Client: The target is the FlgN protein from Candidatus Kryptonia.

Target sequence: MESAKAKELLLEFKDKLKLFKSIAKEKQTAIIEFDHDRLEDIIGQEELLLEEISELEKKFISDFGRNNLKTLIEDNVELKMLRTDLEREIEEIKKLSAENKYLISHSLVFVRKLIELYGGENKINVKV

Starting nanobody: QVQLQESGGGLVQAGGSLRLSCAASEHSTRSLTLGWFRQAPGKEREFVAAIGAHRGRTYYADSVKGRFTISRDNAKRTQYLQMSSLKPEDTAVYYCAAGVAAGYYDAEELYNYWGQGTQVTVSS

The two are predicted to dock like this:
């Protein structure tokens, strides 16, 4: 059944978005802890997951067509609920991504300010 | 939702070899860290090995390093654990897992999907 096939793909989208949200949370932890090796691995994993999401979107369009998919979802309560779930996941991901971007920007500013404040001091033994 | 199924377990003599396989359902796991854990009777489940998604880095528990090799075949959505020089203390139920585990490859809580387990028994 066409709606059953669409449901399976929407559930896969939801699963991938939940994984992406998990990656965004781990990314935030790595940023806060200044864990550069972990952050590099997380960014790489993030990129691979985005490729999978893109491939899934292309499969959706290929299997159903953009307009037919919209009609299928609007005519099915269960599919509409799944779309709402996906929209919620996307909004949470956007928030986490914006927070991570902000934290990275402020970390760079903070480090630069520290260098400017203490860089002119001839400290022989700097303990961190 | 990704579903994992182990195979290849069984009885093997000490010093022998065994290859475990773990197949994922129709969904891609290319973006996930893949791992193996094991649980001996009366013990907590412990990390065995993992292979990362991005660079394919491999990680091993000290107890299996040099004897076990983890690999993945993304086209077949399958991961493998090649076990060599098996010892009786390797006897356990082996679980495959997949998840977000970058940087903390031995952290069970970062693995989102788990198989049912396959028994490996190493006799003297």
């Amino acid at each position: 059944m066409e709606s059953a096939k669409a449901k399976e793909l929407l559930l896969e989208f939801k699963d991938k978005l939940k994984l992406f949200k998990s990656i965004a949370k781990e990314k935030q932890t790595a940023i806060i802890e200044f864990d550069h090796d972990r952050l590099e691995d997380i960014i790489g994993q993030e990129e691979l997951l985005l490729e999978e999401i893109s491939e899934l979107e292309k499969k959706f369009i290929s299997d159903f067509g953009r307009n037919n998919l919209k009609t299928l979802i609007e005519d099915n309560v269960e599919l509409k609920m799944l779309r709402t779930d996906l929209e919620r996941e996307i909004e949470e991901i956007k928030k986490l991504s914006a927070e991570n971007k902000y934290l990275i920007s402020h970390s760079l500013v903070f480090v630069r300010k520290l260098i400017e404040l203490y860089g002119g001091e001839n400290k022989i033994n700097v303990k961190v | 939702q990704v579903q994992l199924q182990e195979s290849g377990g069984g009885l093997v003599q000490a010093g022998g070899s065994l290859r475990l396989s773990c197949a994922a359902s129709e969904h891609s796991t290319r973006s996930l860290t893949l791992g193996w854990f094991r649980q001996a009777p009366g013990k907590e489940r412990e990390f065995v090995a993992a292979i990362g998604a991005h660079r394919g880095r491999t990680y091993y528990a000290d107890s299996v390093k040099g004897r076990f090799t983890i690999s993945r075949d993304n086209a077949k959505r399958t991961q493998y654990l090649q076990m060599s020089s098996l010892k009786p203390e390797d006897t356990a139920v082996y679980y495959c897992a997949a998840g977000v585990a970058a940087g903390y490859y031995d952290a069970e809580e970062l693995y989102n999907y788990w198989g049912q387990g396959t028994q490996v028994t190493v006799s003297s």

Consultant: Every structure and binding effect here is predicted by computer, not measured.

Client: Numbering sequentially along each chain, the binder's G99 in CDR3 makes a backbone hydrogen bond to target Q45. What would you anticipate from G99L?

Consultant: A large decline in predicted binding. The variant has no reliable placement on the target, so its contacts are unknown. Leucine may crowd the loop or disfavor a backbone shape that glycine allows. The starting design remains the current lead.

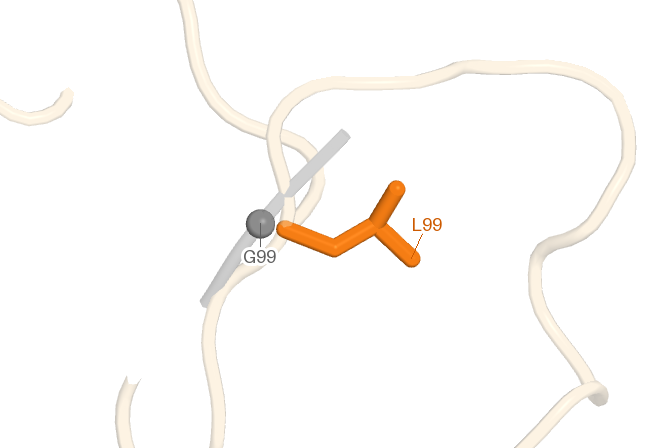
G99L is overlaid on the earlier pose, old residue gray and new orange, with no target residue (blue in close-ups) near enough to draw. Here and below, any dashes link polar atoms that lie close in one sampled model; the discussion ignores those that don't recur across predictions.

Client: In CDR1, L32 rests against target L19. What consequence does L32F have?

Consultant: Predicted binding becomes much weaker, and no dependable pose emerges. Phenylalanine is still hydrophobic, but its rigid ring may be too bulky here. L32 stays.

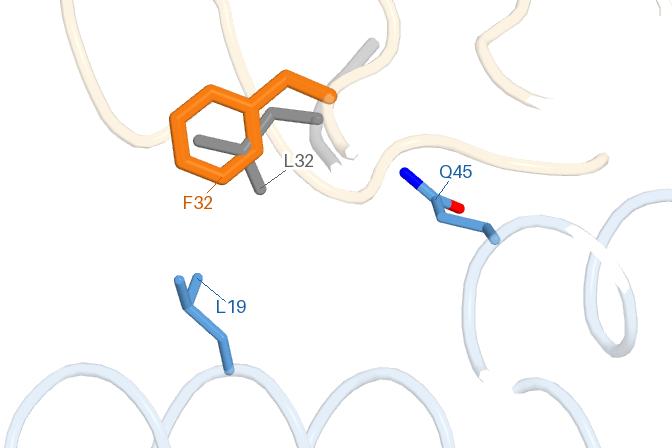
L32F is shown with target L19 and Q45.

Client: Y104 in CDR3 lies against target R38. Would Y104D count as affinity-maturing?

Consultant: Yes, predicted affinity improves. Aspartate forms a salt bridge with R38, although it also sits near the target's negatively charged E26. The attraction plausibly outweighs the repulsion. This variant becomes the current lead.

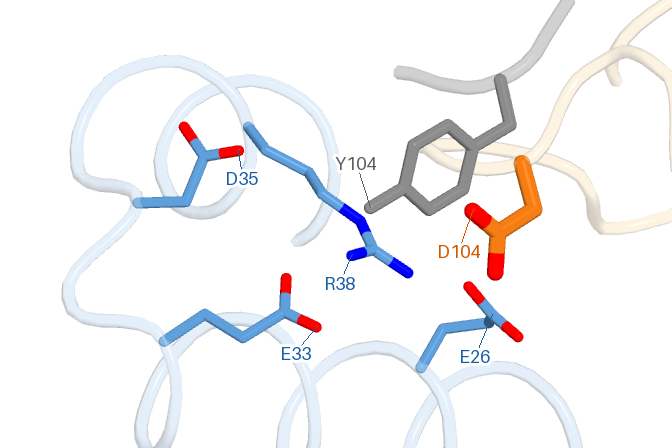
Y104D is shown with target E26, E33, D35 and R38.

Client: N112, also in CDR3, touches target L19. Verdict on N112H?

Consultant: Beneficial, by prediction. Histidine touches the same leucine, so the contacts alone don't explain the gain, though a ring may offer a broader packing surface. The current lead now carries Y104D and N112H.

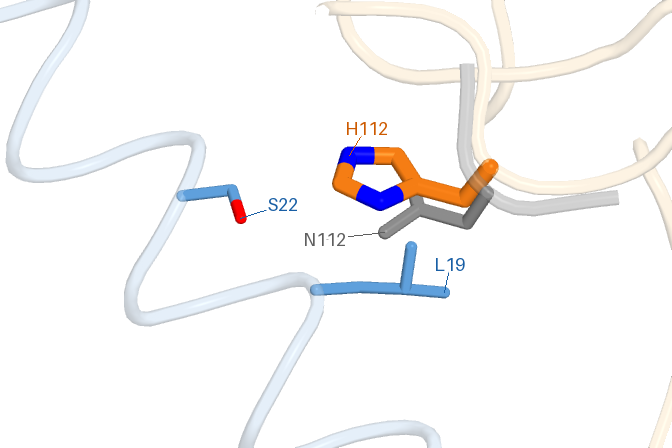
N112H is shown with target L19 and S22.

Client: The binder's D104 pairs with target R38 and sits near target E26. Does D104P sacrifice binding strength?

Consultant: No, predicted strength is about the same. Proline packs against R38, and binder Y105 gains a hydrogen bond to target D41 as binder H54 loses contact with it. The salt bridge seems dispensable, perhaps because the repulsion from E26 disappears with it. The current lead keeps D104.

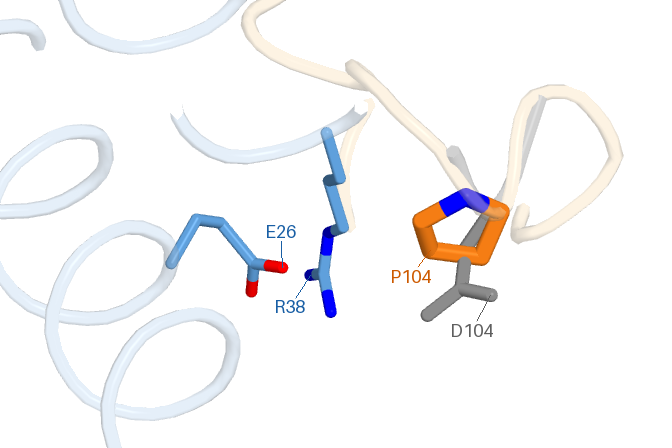
D104P is shown with target E26 and R38.

Client: H54 in CDR2 sits against target D41 and G44. What would you expect from H54L?

Consultant: A steep decline in predicted binding. Leucine keeps only the G44 contact. Binder T33 gains a hydrogen bond to target Q45, but binder R55 loses its salt bridges to target D37 and D41 and its hydrogen bond to the D37 backbone. A purely hydrophobic side chain probably suits this acidic patch poorly and unsettles its neighbor.

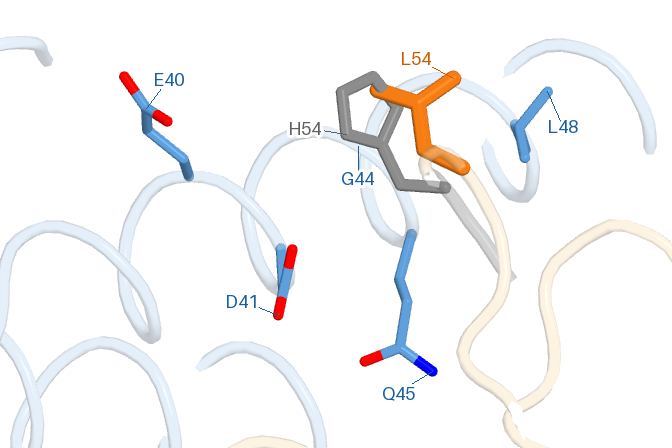
H54L is shown with target E40, D41, G44, Q45 and L48.

Client: What does H54R do to binding, replacing that same histidine over target D41 and G44?

Consultant: Modelled binding becomes weaker. Arginine contacts target G44 and L48 and forms a salt bridge with E47. Binder R30 and R57 gain bridges to target E55 and D41 respectively, while binder R55 loses its bridge to D37. The extra charge pairs apparently don't compensate for histidine's fit, so H54 stays.

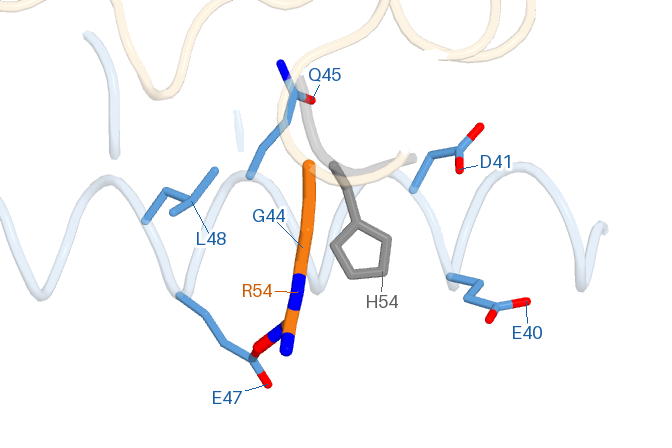
H54R is shown with target residues including D41, G44, E47 and L48.

Client: Y113 in CDR3 hydrogen-bonds to target D15 and packs against both D15 and L19. Would Y113R mature affinity?

Consultant: No, it erodes predicted affinity. Arginine makes a salt bridge with D15 but gives up the packing, and binder R55 loses its bridge to target D37. Tyrosine's combination of ring and hydroxyl is probably worth more than the charge, and it stays.

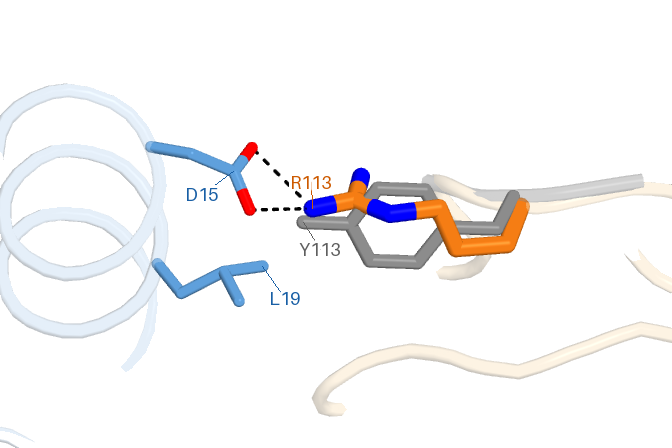
Y113R is shown with target D15 and L19.

Client: Back to the binder's H54, against target D41 and G44. Verdict on H54M?

Consultant: Detrimental to predicted binding. Methionine touches only G44. Like leucine and arginine, it loses the D41 contact, which suggests that a compact polar ring fits this spot better. The current lead is unchanged.

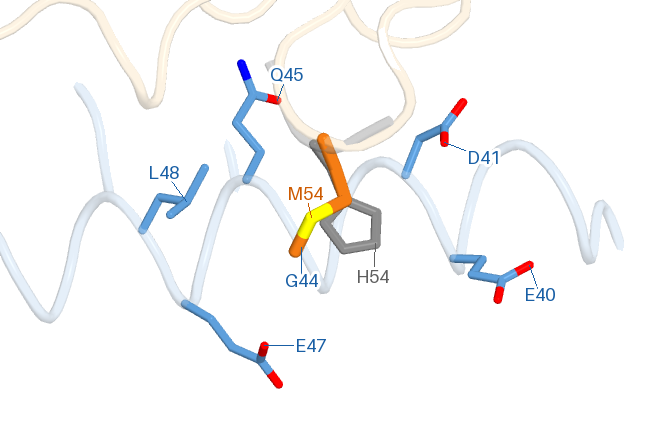
H54M is shown with target residues including D41, G44 and L48.

Client: R57 in CDR2 forms a salt bridge with target D37 in the current lead. Does R57Y cost binding strength?

Consultant: Yes, predicted strength drops. Tyrosine finds no lasting contact with the target. Binder R55 also loses its bridge to D37, and H54 comes away from target D41. The positive charge likely helps hold CDR2 against these acids, so R57 is kept.

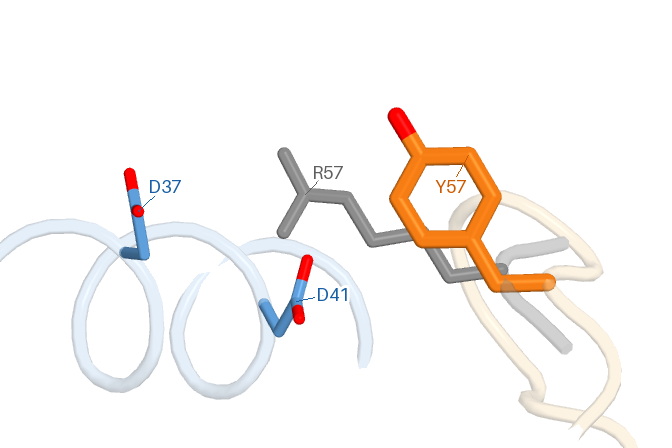
R57Y is shown with target D37 and D41.

Client: S31 in CDR1 makes backbone hydrogen bonds with target Q45 and E52, adds a side-chain bond to E52, and nestles against L48 and L49. What would you anticipate from S31G?

Consultant: A decline in computed binding. Glycine preserves the backbone bonds but loses the hydroxyl's bond and both leucine contacts. Even this small side chain appears to contribute, and serine stays.

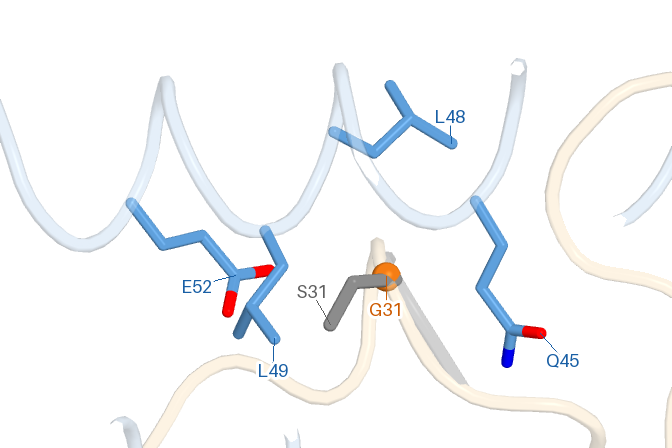
S31G is shown with target Q45, L48, L49 and E52.

Client: And what follows from S31D, at that serine among target Q45, L48, L49 and E52?

Consultant: Predicted binding becomes far weaker, with no trustworthy pose to read contacts from. Aspartate would presumably push a larger, negative group beside E52 and two hydrophobic leucines. The mutation is not kept.

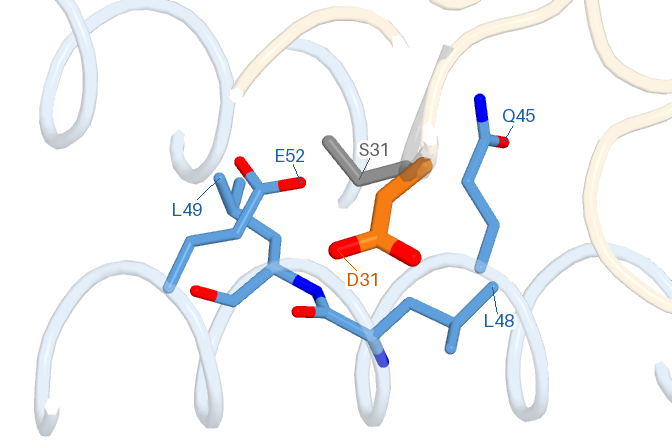
S31D is overlaid on the earlier pose, with target Q45, L48, L49 and E52.

Client: The binder's Y113 still bonds to target D15 and covers L19. Is Y113K an affinity-maturing mutation?

Consultant: No, expected affinity falls. Lysine, like arginine, pairs with D15 and loses the packing on D15 and L19. This reinforces the inference that a salt bridge cannot replace what tyrosine provides here.

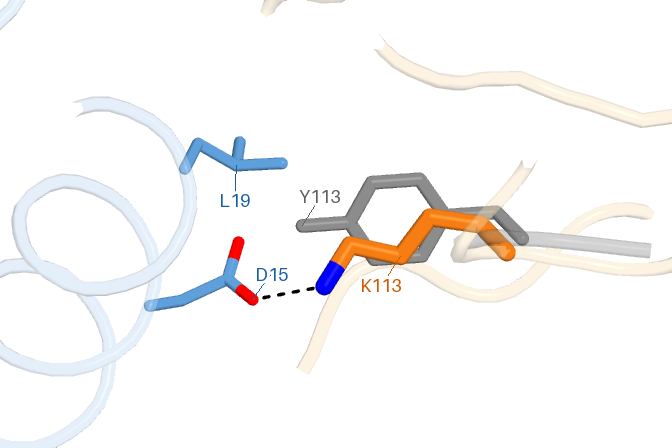
Y113K is shown with target D15 and L19.

Client: Returning to the binder's L32, which touches target L19, what is the verdict on L32Y?

Consultant: Strongly detrimental in the predictions. Tyrosine still reaches L19, and binder A53 gains contact with target Q45, but binder Y113 loses its hold on L19. Both aromatic replacements fare badly, so extra bulk may disturb the packing around that leucine. L32 remains.

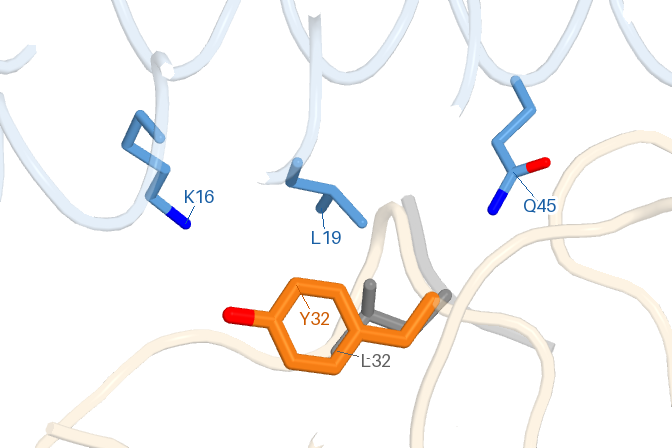
L32Y is shown with target K16, L19 and Q45.

Client: Y113H puts a different ring where the binder's tyrosine meets target D15 and L19. Does it sacrifice strength?

Consultant: Yes, modelled binding weakens. Histidine only grazes those two residues, probably because it is too short to supply tyrosine's hydrogen bond and packing together. The current lead keeps Y113.

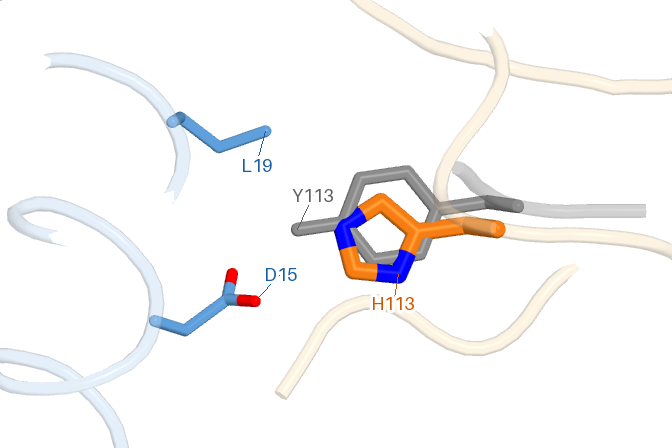
Y113H is shown with target D15 and L19.

Client: The binder's D104 bridges to target R38 while lying near the like-charged target E26. What would you expect from reversing its charge with D104R?

Consultant: An improvement in predicted binding. Arginine forms a salt bridge with target E26 and packs against R38 despite their shared charge. Its length may let it combine packing with a charge pair, which tyrosine, aspartate and proline do not.

Other contacts shift too. Target Q45 gains a hydrogen bond from binder T33 and packing from V100. Binder L32 and H54 lose their packing on target L19 and D41 respectively, R55 loses its bond to the target's D37 backbone, and the binder's own E26 approaches the like-charged target E8. The gain may therefore reflect a wider resettling. This variant becomes the current lead.

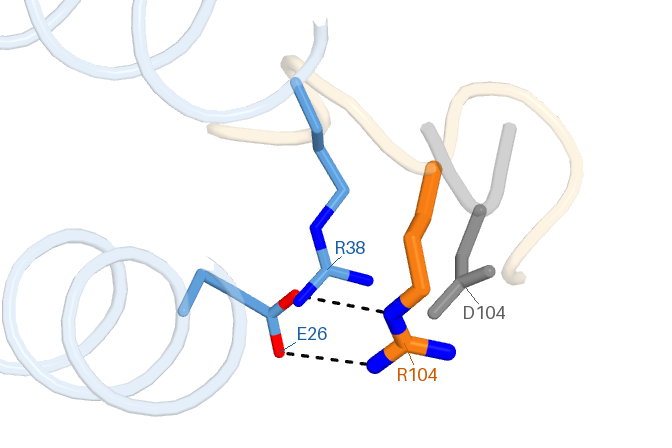
D104R is shown with target E26 and R38.

Client: Y59 in CDR2 only brushes target D41. Verdict on Y59F?

Consultant: Neutral for predicted binding. Phenylalanine makes no persistent contact. Binder R57 gains a bridge to target D37 and binder E26 moves away from target E8, while binder H112 loses a hydrogen bond to target S22. The hydroxyl at this peripheral position seems to matter little, and Y59 stays.

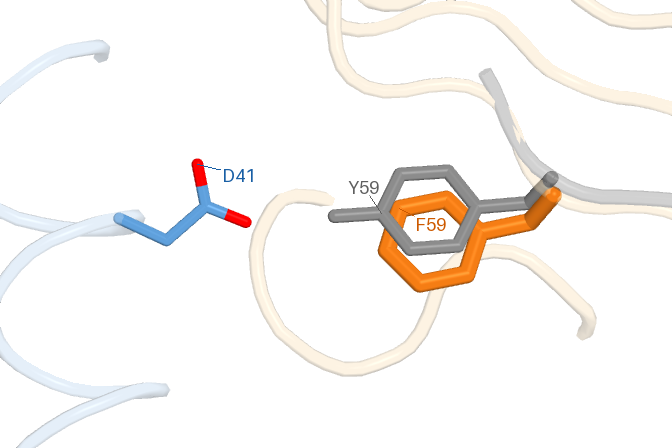
Y59F is shown with target D41.

Client: Which design comes out best overall?

Consultant: The one carrying Y104R, reached through aspartate, and N112H. It is predicted to bind far better than the starting design, with a confidently modelled interface.

Final sequence: QVQLQESGGGLVQAGGSLRLSCAASEHSTRSLTLGWFRQAPGKEREFVAAIGAHRGRTYYADSVKGRFTISRDNAKRTQYLQMSSLKPEDTAVYYCAAGVAAGRYDAEELYHYWGQGTQVTVSS

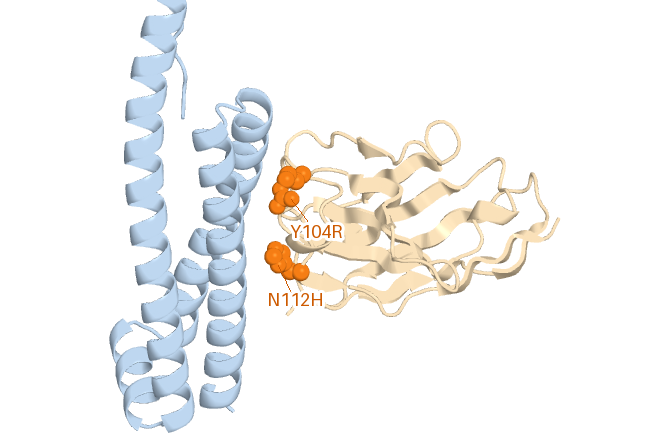
The final complex shows the target in pale blue and the binder in pale orange, with the changed side chains R104 and H112 as orange spheres.

Client: What does this target want from a binder?

Consultant: The predictions favor a close fit to acidic helices with exposed hydrophobic patches. In CDR3, they favor arginine at 104, reaching target E26 while lying against R38; histidine at 112, meeting target L19 and S22; and tyrosine at 113, spanning target D15 and L19. Binder V100 and A102 add packing on target I23 and I42, though no mutation tests them.

Around target Q45 and E52, they favor small hydrogen-bonding residues: glycine at binder position 99 and serine at 31. In CDR2, they favor histidine at 54 over target G44 and keeping arginine at 57, with R55 pairing to target E40.

They disfavor bulk at 99, aromatic rings at 32, aspartate or glycine at 31, and leucine, methionine or arginine at 54. Positive charge is no general remedy on this acidic surface: predicted binding improves at 104, where the salt bridge comes with packing, but falls at 54 and 113, where it displaces a ring that seems to fit better.